Student: An arginine stands out on one strand of this site, offering a binder both its backbone and its charge. It belongs to chloroplastic translation initiation factor IF-1 from Ulvophyceae, and our binder is a nanobody.

Target: MKKKNNVNGIQLPGIIEECLSNGMFRVTFENGFKALVHISGKIRRYSIRILLEDNVIVELSPYDLSRGRILYRINKKL

Starting nanobody: EVQLVESGGGLVQPGRSLTLSCAASGFTDSEGFQGWYRQAPGKQRELVAAILDGSTNYADSVKGRFTISRDNAKNSIYLQMNSLRPEDTALYYCARTKPIRPFELTLVWGQGTQVTVSS

A model of the two together, with the target as the first chain:
């Protein structure tokens, strides 16, 4: 459950379309929408690197749906 | 050992309805998502509908016609497909995330169930 003081963002699965500088990424979702997302230092400290074409779960900001953060990397296994 | 088993596919006429079921076993508590994907011949697998942290999301092509739901007691998700069209013809897969380490999930797939919509 989400905690107090924040409106919960929309969580969507997406694909990394572009790796940008400073831990920023462009993600494309199924409906073609794109967002600029960031990765936290916690995720980096777990030795998780986000690369081009990775599948991720993103939480979009309820205040700006074109922005969000990466919550999880989904291991590509096909 | 985790497993997803789909059922409910078949051959139907345009305009009709089908309900797909996906029974899960062996999963522990989860973070991440559960959902339905489909793959038509010659196309990439695409997300159709998902449940993620209590919210539902749909591909634009199925919005208003398909409904995803979950029955926690049966550890199952469902896809109600109404007003079926020939372009909905595909192999439909159930998918669910499983944690492998903090902030990293893997996607587990079922074998798929065929849906064919034709006259």
């Amino acid at each position: 459950m989400k905690k107090k003081n924040n409106v919960n963002g929309i969580q969507l699965p997406g694909i990394i379309e572009e790796c940008l500088s400073n831990g920023m990424f462009r993600v494309t979702f199924e409906n073609g929408f794109k967002a600029l997302v960031h990765i936290s230092g916690k995720i980096r400290r777990y030795s998780i690197r986000i690369l081009l074409e990775d599948n991720v779960i993103v939480e979009l900001s309820p205040y700006d749906l074109s922005r969000g953060r990466i919550l999880y990397r989904i291991n590509k296994k096909l | 050992e985790v497993q997803l088993v789909e059922s409910g596919g078949g051959l139907v006429q345009p305009g009709r309805s089908l309900t797909l079921s996906c029974a899960a076993s062996g999963f522990t508590d989860s973070e991440g998502f559960q959902g339905w994907y489909r793959q038509a011949p010659g196309k990439q697998r695409e997300l159709v509908a998902a449940i993620l942290d209590g919210s539902t999301n749909y591909a634009d092509s199925v919005k208003g016609r398909f409904t995803i739901s979950r029955d926690n007691a049966k550890n199952s998700i469902y896809l109600q497909m109404n007003s079926l069209r020939p372009e909905d013809t595909a192999l439909y897969y159930c998918a669910r995330t499983k944690p492998i380490r903090p902030f990293e999930l893997t996607l587990v797939w079922g074998q798929g169930t065929q849906v064919t919509v034709s006259s």

How do they meet?

Tutor: The binder's CDR3 pairs its backbone with that residue, target Arg73, while CDR2 lies against target Gln11 and Leu12. Every structure and outcome here comes from computation, not measurement. Each step mutates the baseline, the best design so far.

Student: Tighter or looser binding after Leu52Asp, in CDR2?

Tutor: Neither, really, by prediction, so the baseline stays. Leucine rests against target Gln11, Leu12 and Ile57. In a shifted pose, aspartate meets target Ile10 and hydrogen-bonds to the Gln11 backbone, while binder Asp53 lets go of Gln11. Gains and losses may cancel.

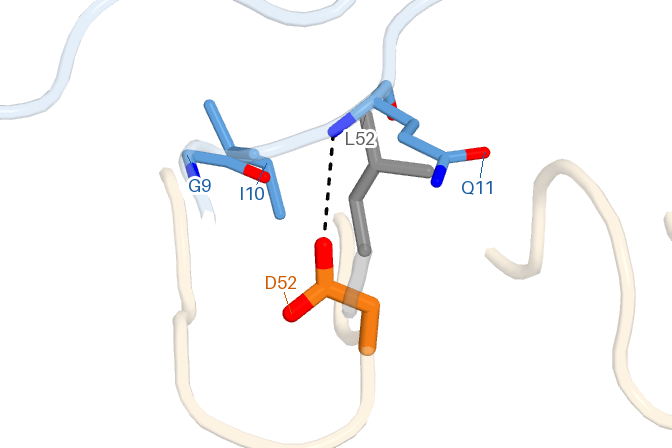
Leu52Asp near target Gly9, Ile10 and Gln11, with the old binder overlaid on the new pose, the old side chain gray, the new orange and target residues blue. In every panel, a dashed line is a polar contact in that particular model; the discussion ignores those that don't recur across predictions.

Student: Does Leu105Trp, in CDR3, leave binding intact?

Tutor: No, it greatly impairs predicted binding. Leucine sits against target Tyr72, its backbone bonded to target Arg73 and Asn75. With tryptophan, the binder cannot be placed reliably. Perhaps the ring is too bulky for that close pairing.

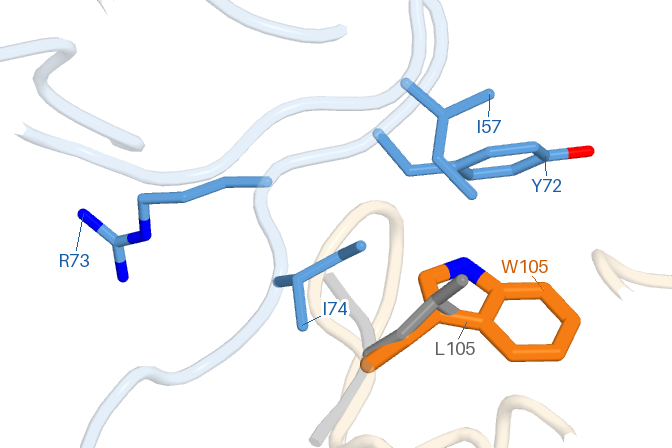
Leu105Trp beside target Ile57, Tyr72, Arg73 and Ile74.

Student: Does Phe103Glu, also in CDR3, disrupt association with the target?

Tutor: Yes, modelled association is severely disrupted. Phenylalanine contacts target Lys42, Ile43 and Tyr46 and pairs backbones with Arg73. Glutamate yields no trustworthy arrangement to inspect, though burying a charge there could be costly.

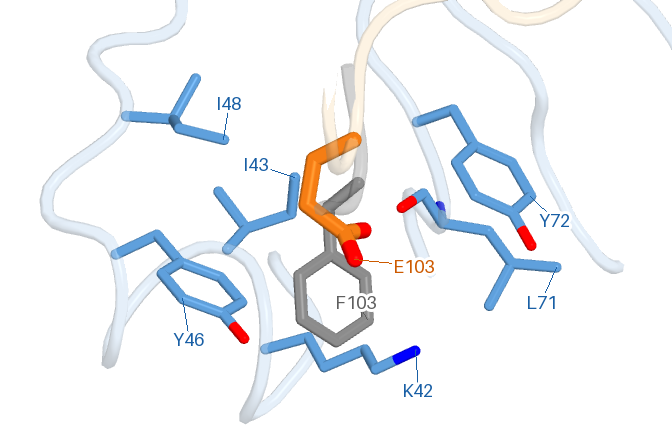
Phe103Glu beside target Lys42, Ile43 and Tyr46.

Student: What is the expected outcome of Phe103Gly?

Tutor: Probably improved binding, and this becomes the baseline. The ring's contacts vanish, but the backbone bond to target Arg73 survives, and binder Pro102 now reaches target Lys42. Glycine may let the loop settle without introducing glutamate's charge.

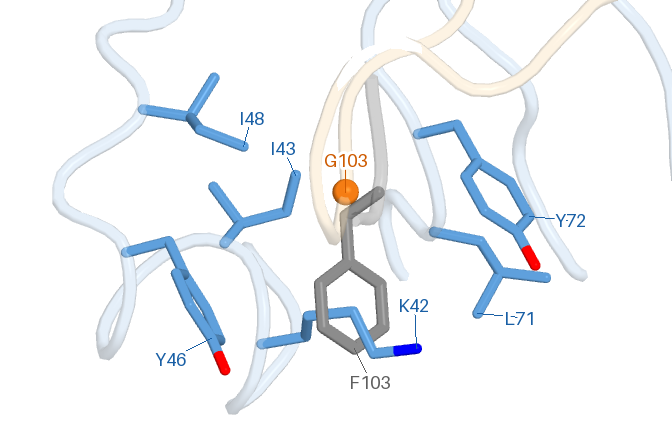
Phe103Gly beside target Lys42, Ile43 and Tyr46.

Student: Tighter or looser after Leu52Asn?

Tutor: Tighter, as modelled, and it is carried forward. Asparagine keeps target Gln11 and trades Leu12 and Ile57 for Ile10. Binder Ser55 gains contacts with target Asn8 and Ile10, and target Lys42 exchanges binder Pro102 for a salt bridge with binder Glu31. Since aspartate brought no gain, a neutral polar group may suit this spot, although that earlier baseline differed.

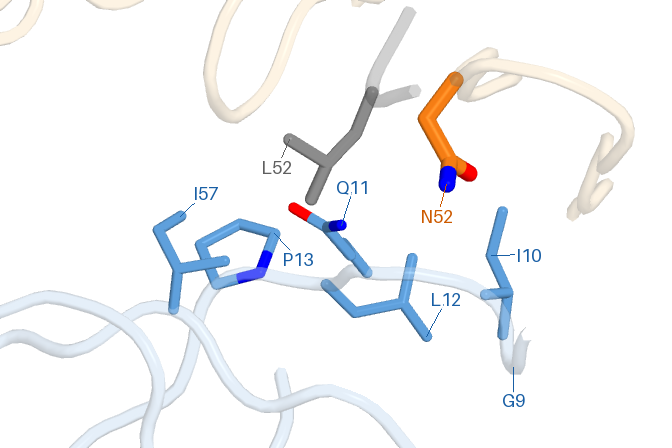
Leu52Asn among target Ile10, Gln11, Leu12 and Ile57.

Student: Does Pro99Glu, in CDR3, leave binding intact?

Tutor: No, predicted binding weakens, so proline stays. It has no lasting target contact, whereas glutamate forms a salt bridge with target Lys42. However, binder Glu31 loses its packing against target Tyr72. Proline restricts the backbone, and its shaping of the loop may be worth more than an added charge pair.

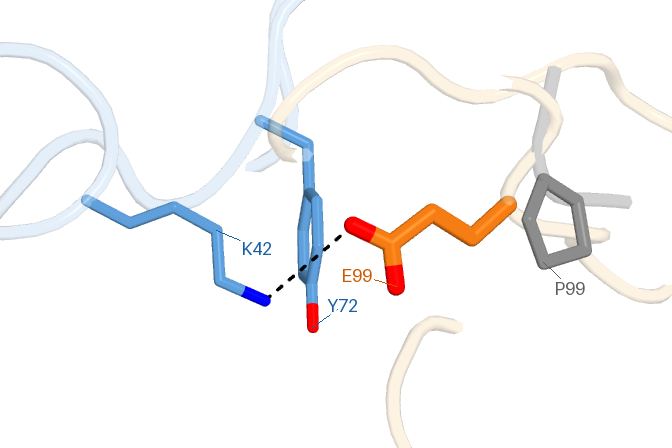
Pro99Glu near target Lys42 and Tyr72.

Student: Does Pro102Trp, further along that loop, disrupt association?

Tutor: Yes, computed association suffers. Both residues lean on target Tyr46, so the contacts don't explain it. The larger ring finds no new partner, and proline's rigidity may be missed.

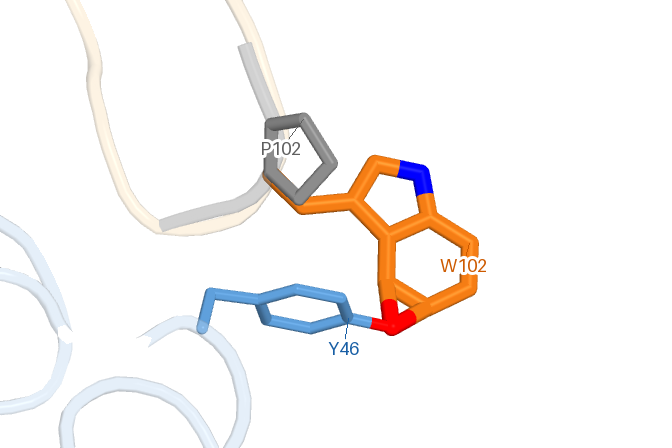
Pro102Trp beside target Tyr46.

Student: What should we expect from Ala50Val, in CDR2?

Tutor: Probably diminished binding. Alanine only grazes target Ile10 and Leu12, and valine likewise grazes Gln11 and Leu12. Binder Leu47 gains contact with target Pro13, while binder Ser55 loses its hydrogen bond to target Asn8. The branched side chain may nudge its neighbours out of place.

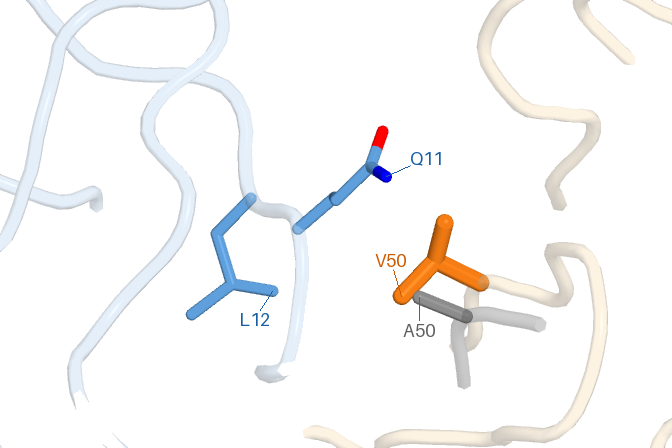
Ala50Val near target Gln11 and Leu12.

Student: Tighter or looser after Ser55Pro, in the same loop?

Tutor: Looser, in the prediction. Serine touches target Ile10 and hydrogen-bonds to the Asn8 backbone. Proline lies against target Asn8, Gly9 and Ile10 but cannot donate that bond. Either the missing bond or the constrained backbone could be responsible, and this step cannot separate them.

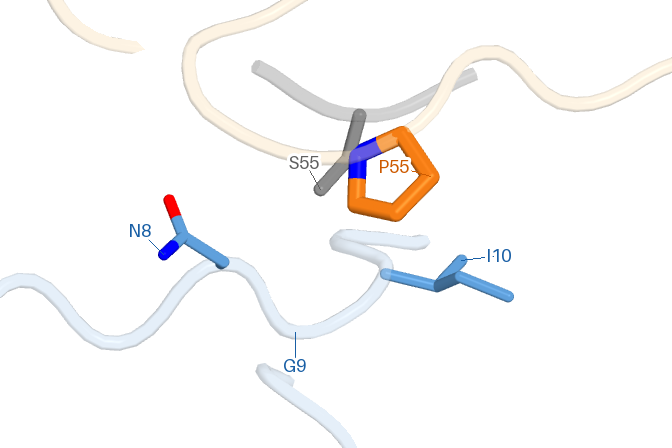
Ser55Pro beside target Asn8, Gly9 and Ile10.

Student: Does Asp53Glu leave binding intact?

Tutor: Yes, predicted binding is essentially untouched, and the baseline stands. Neither acid holds a steady target contact from this CDR2 position, so the extra length apparently matters little.

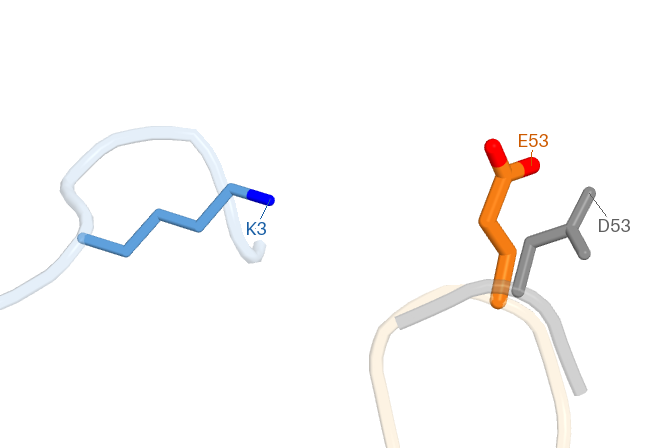
Asp53Glu with target Lys3.

Student: Does Leu105Val disrupt association?

Tutor: No, modelled association is promoted, and valine joins the baseline. It retains leucine's contact with target Tyr72 and the backbone bonds to Arg73 and Asn75, and adds Ile74. Binder Phe33 picks up target Gln11 and binder Thr97 meets target Ile57, though binder Glu31 releases target Lys42 and Tyr72. Compact, beta-branched valine favors an extended backbone and may seat the loop better, which would also fit tryptophan's poor showing.

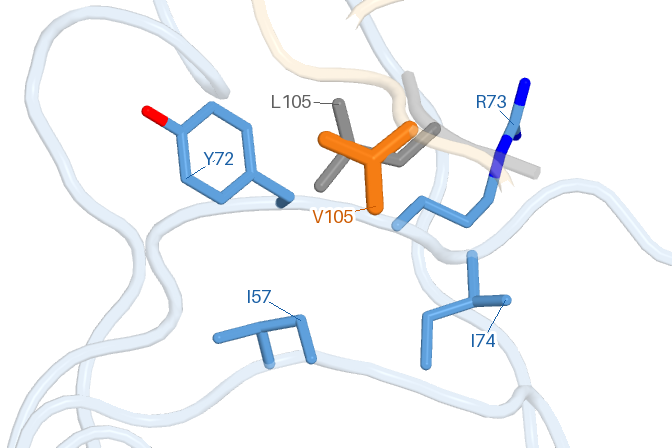
Leu105Val beside target Ile57, Tyr72, Arg73 and Ile74.

Student: What is the expected outcome of Asn57Tyr, in CDR2?

Tutor: Probably unchanged binding, so asparagine remains. Both side chains rest on target Ile10 and Leu12, and binder Phe33 loses its packing against target Gln11. An aromatic ring seems to offer no net advantage there.

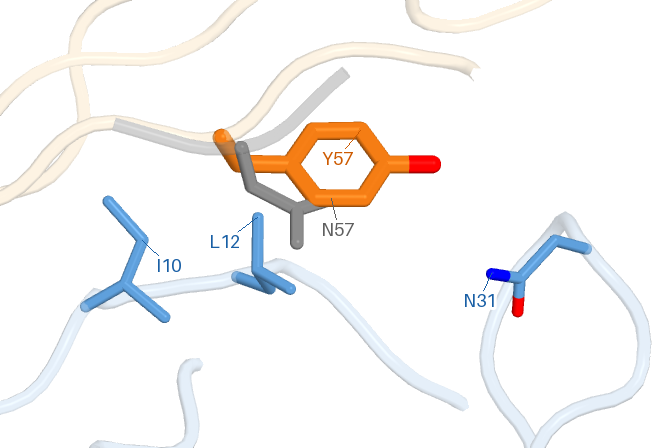
Asn57Tyr near target Ile10, Leu12 and Asn31.

Student: Tighter or looser after Ser55Ala?

Tutor: Neither, really, as computed, and serine stays. Alanine keeps the contact with target Ile10 but drops the hydrogen bond to Asn8. That bond therefore looks dispensable, which points to proline's geometry as the trouble in Ser55Pro. Losing it probably doesn't explain Ala50Val either.

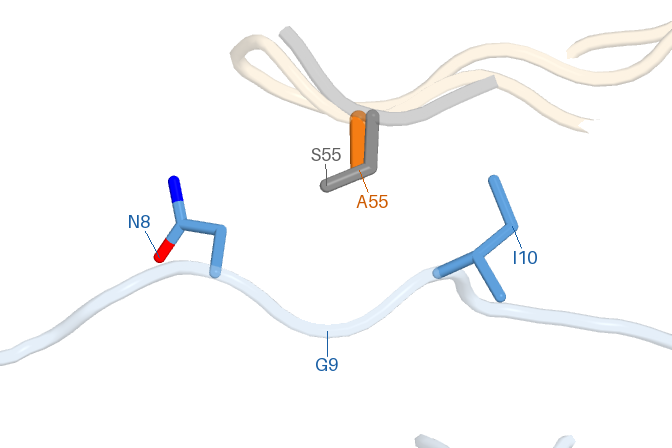
Ser55Ala beside target Asn8, Gly9 and Ile10.

Student: Does Asn52Asp leave binding intact?

Tutor: No, it impairs predicted binding. In this baseline, asparagine hydrogen-bonds to the backbones of target Gly9 and Gln11 and nestles against Ile10 and Gln11. Aspartate keeps only the Ile10 contact and the Gln11 bond, and binder Phe33 loses its hold on Gln11. An amide can both donate and accept hydrogen bonds, whereas a carboxylate only accepts, which may explain why aspartate merely matches leucine and trails asparagine.

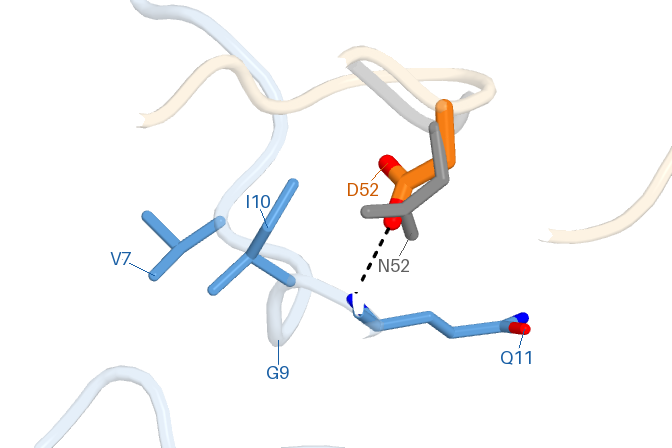
Asn52Asp near target Gly9, Ile10 and Gln11.

Student: Does Thr56Ile, in CDR2, disrupt association?

Tutor: No, modelled association is about the same, and the baseline holds. Either residue just brushes target Ile10, so added hydrophobicity presumably has little to work with.

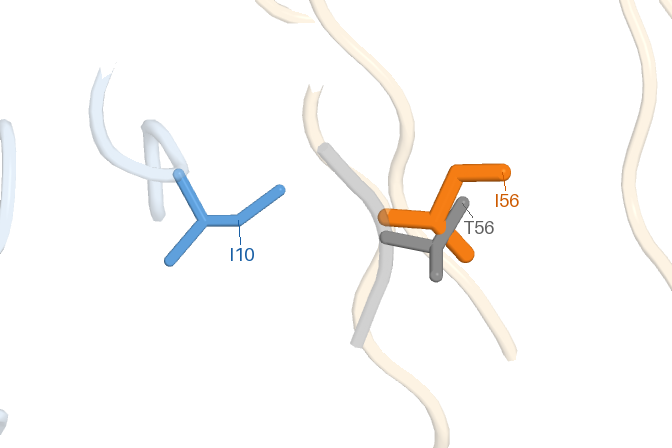
Thr56Ile near target Ile10.

Student: What is expected of Phe33Ser, in CDR1?

Tutor: Probably diminished binding. Phenylalanine covers target Gln11 and Pro13, and its backbone bonds to Gln11. Serine still touches and hydrogen-bonds to Gln11 but loses Pro13. A new contact between binder Tyr37 and target Glu30 apparently cannot replace an aromatic ring lying against proline.

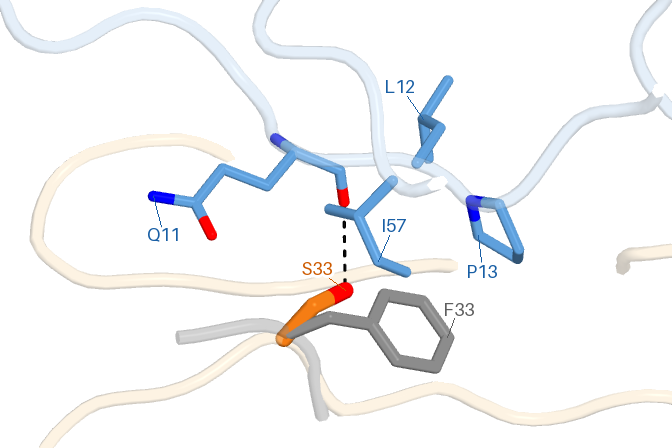
Phe33Ser beside target Gln11, Leu12 and Pro13.

Student: Which design comes out best overall?

Tutor: The one carrying Phe103Gly, Leu52Asn and Leu105Val. It is predicted to bind far better than the start, with a confidently modelled interface.

Final nanobody: EVQLVESGGGLVQPGRSLTLSCAASGFTDSEGFQGWYRQAPGKQRELVAAINDGSTNYADSVKGRFTISRDNAKNSIYLQMNSLRPEDTALYYCARTKPIRPGEVTLVWGQGTQVTVSS

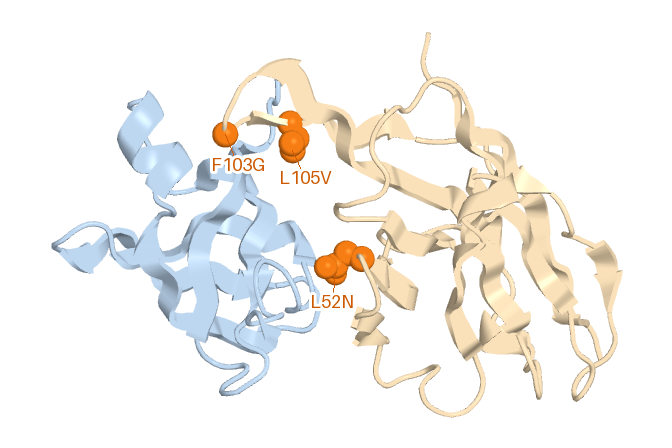
The final complex, with the target pale blue, the binder pale orange and side chains that differ from the start as orange spheres.

Student: So what does this target want from a binder?

Tutor: The predictions favor a CDR3 whose backbone pairs with target Arg73 and Asn75, using glycine at binder position 103 and a compact hydrophobic residue at 105 against target Tyr72 and Ile74. Binder Glu104 adds a salt bridge to Arg73, though no step tests it. Along target Gly9 to Pro13, they favor a neutral amide at binder position 52 and an aromatic ring at 33.

On the binder, positions 53, 56 and 57 tolerate the mutations tried, and 55 accepts alanine. The predictions argue against great bulk at 105, an acid at 103 or 52, valine at 50, proline at 55, and trading away the prolines at 99 and 102. Backbone fit seems to count for more here than extra side-chain contacts.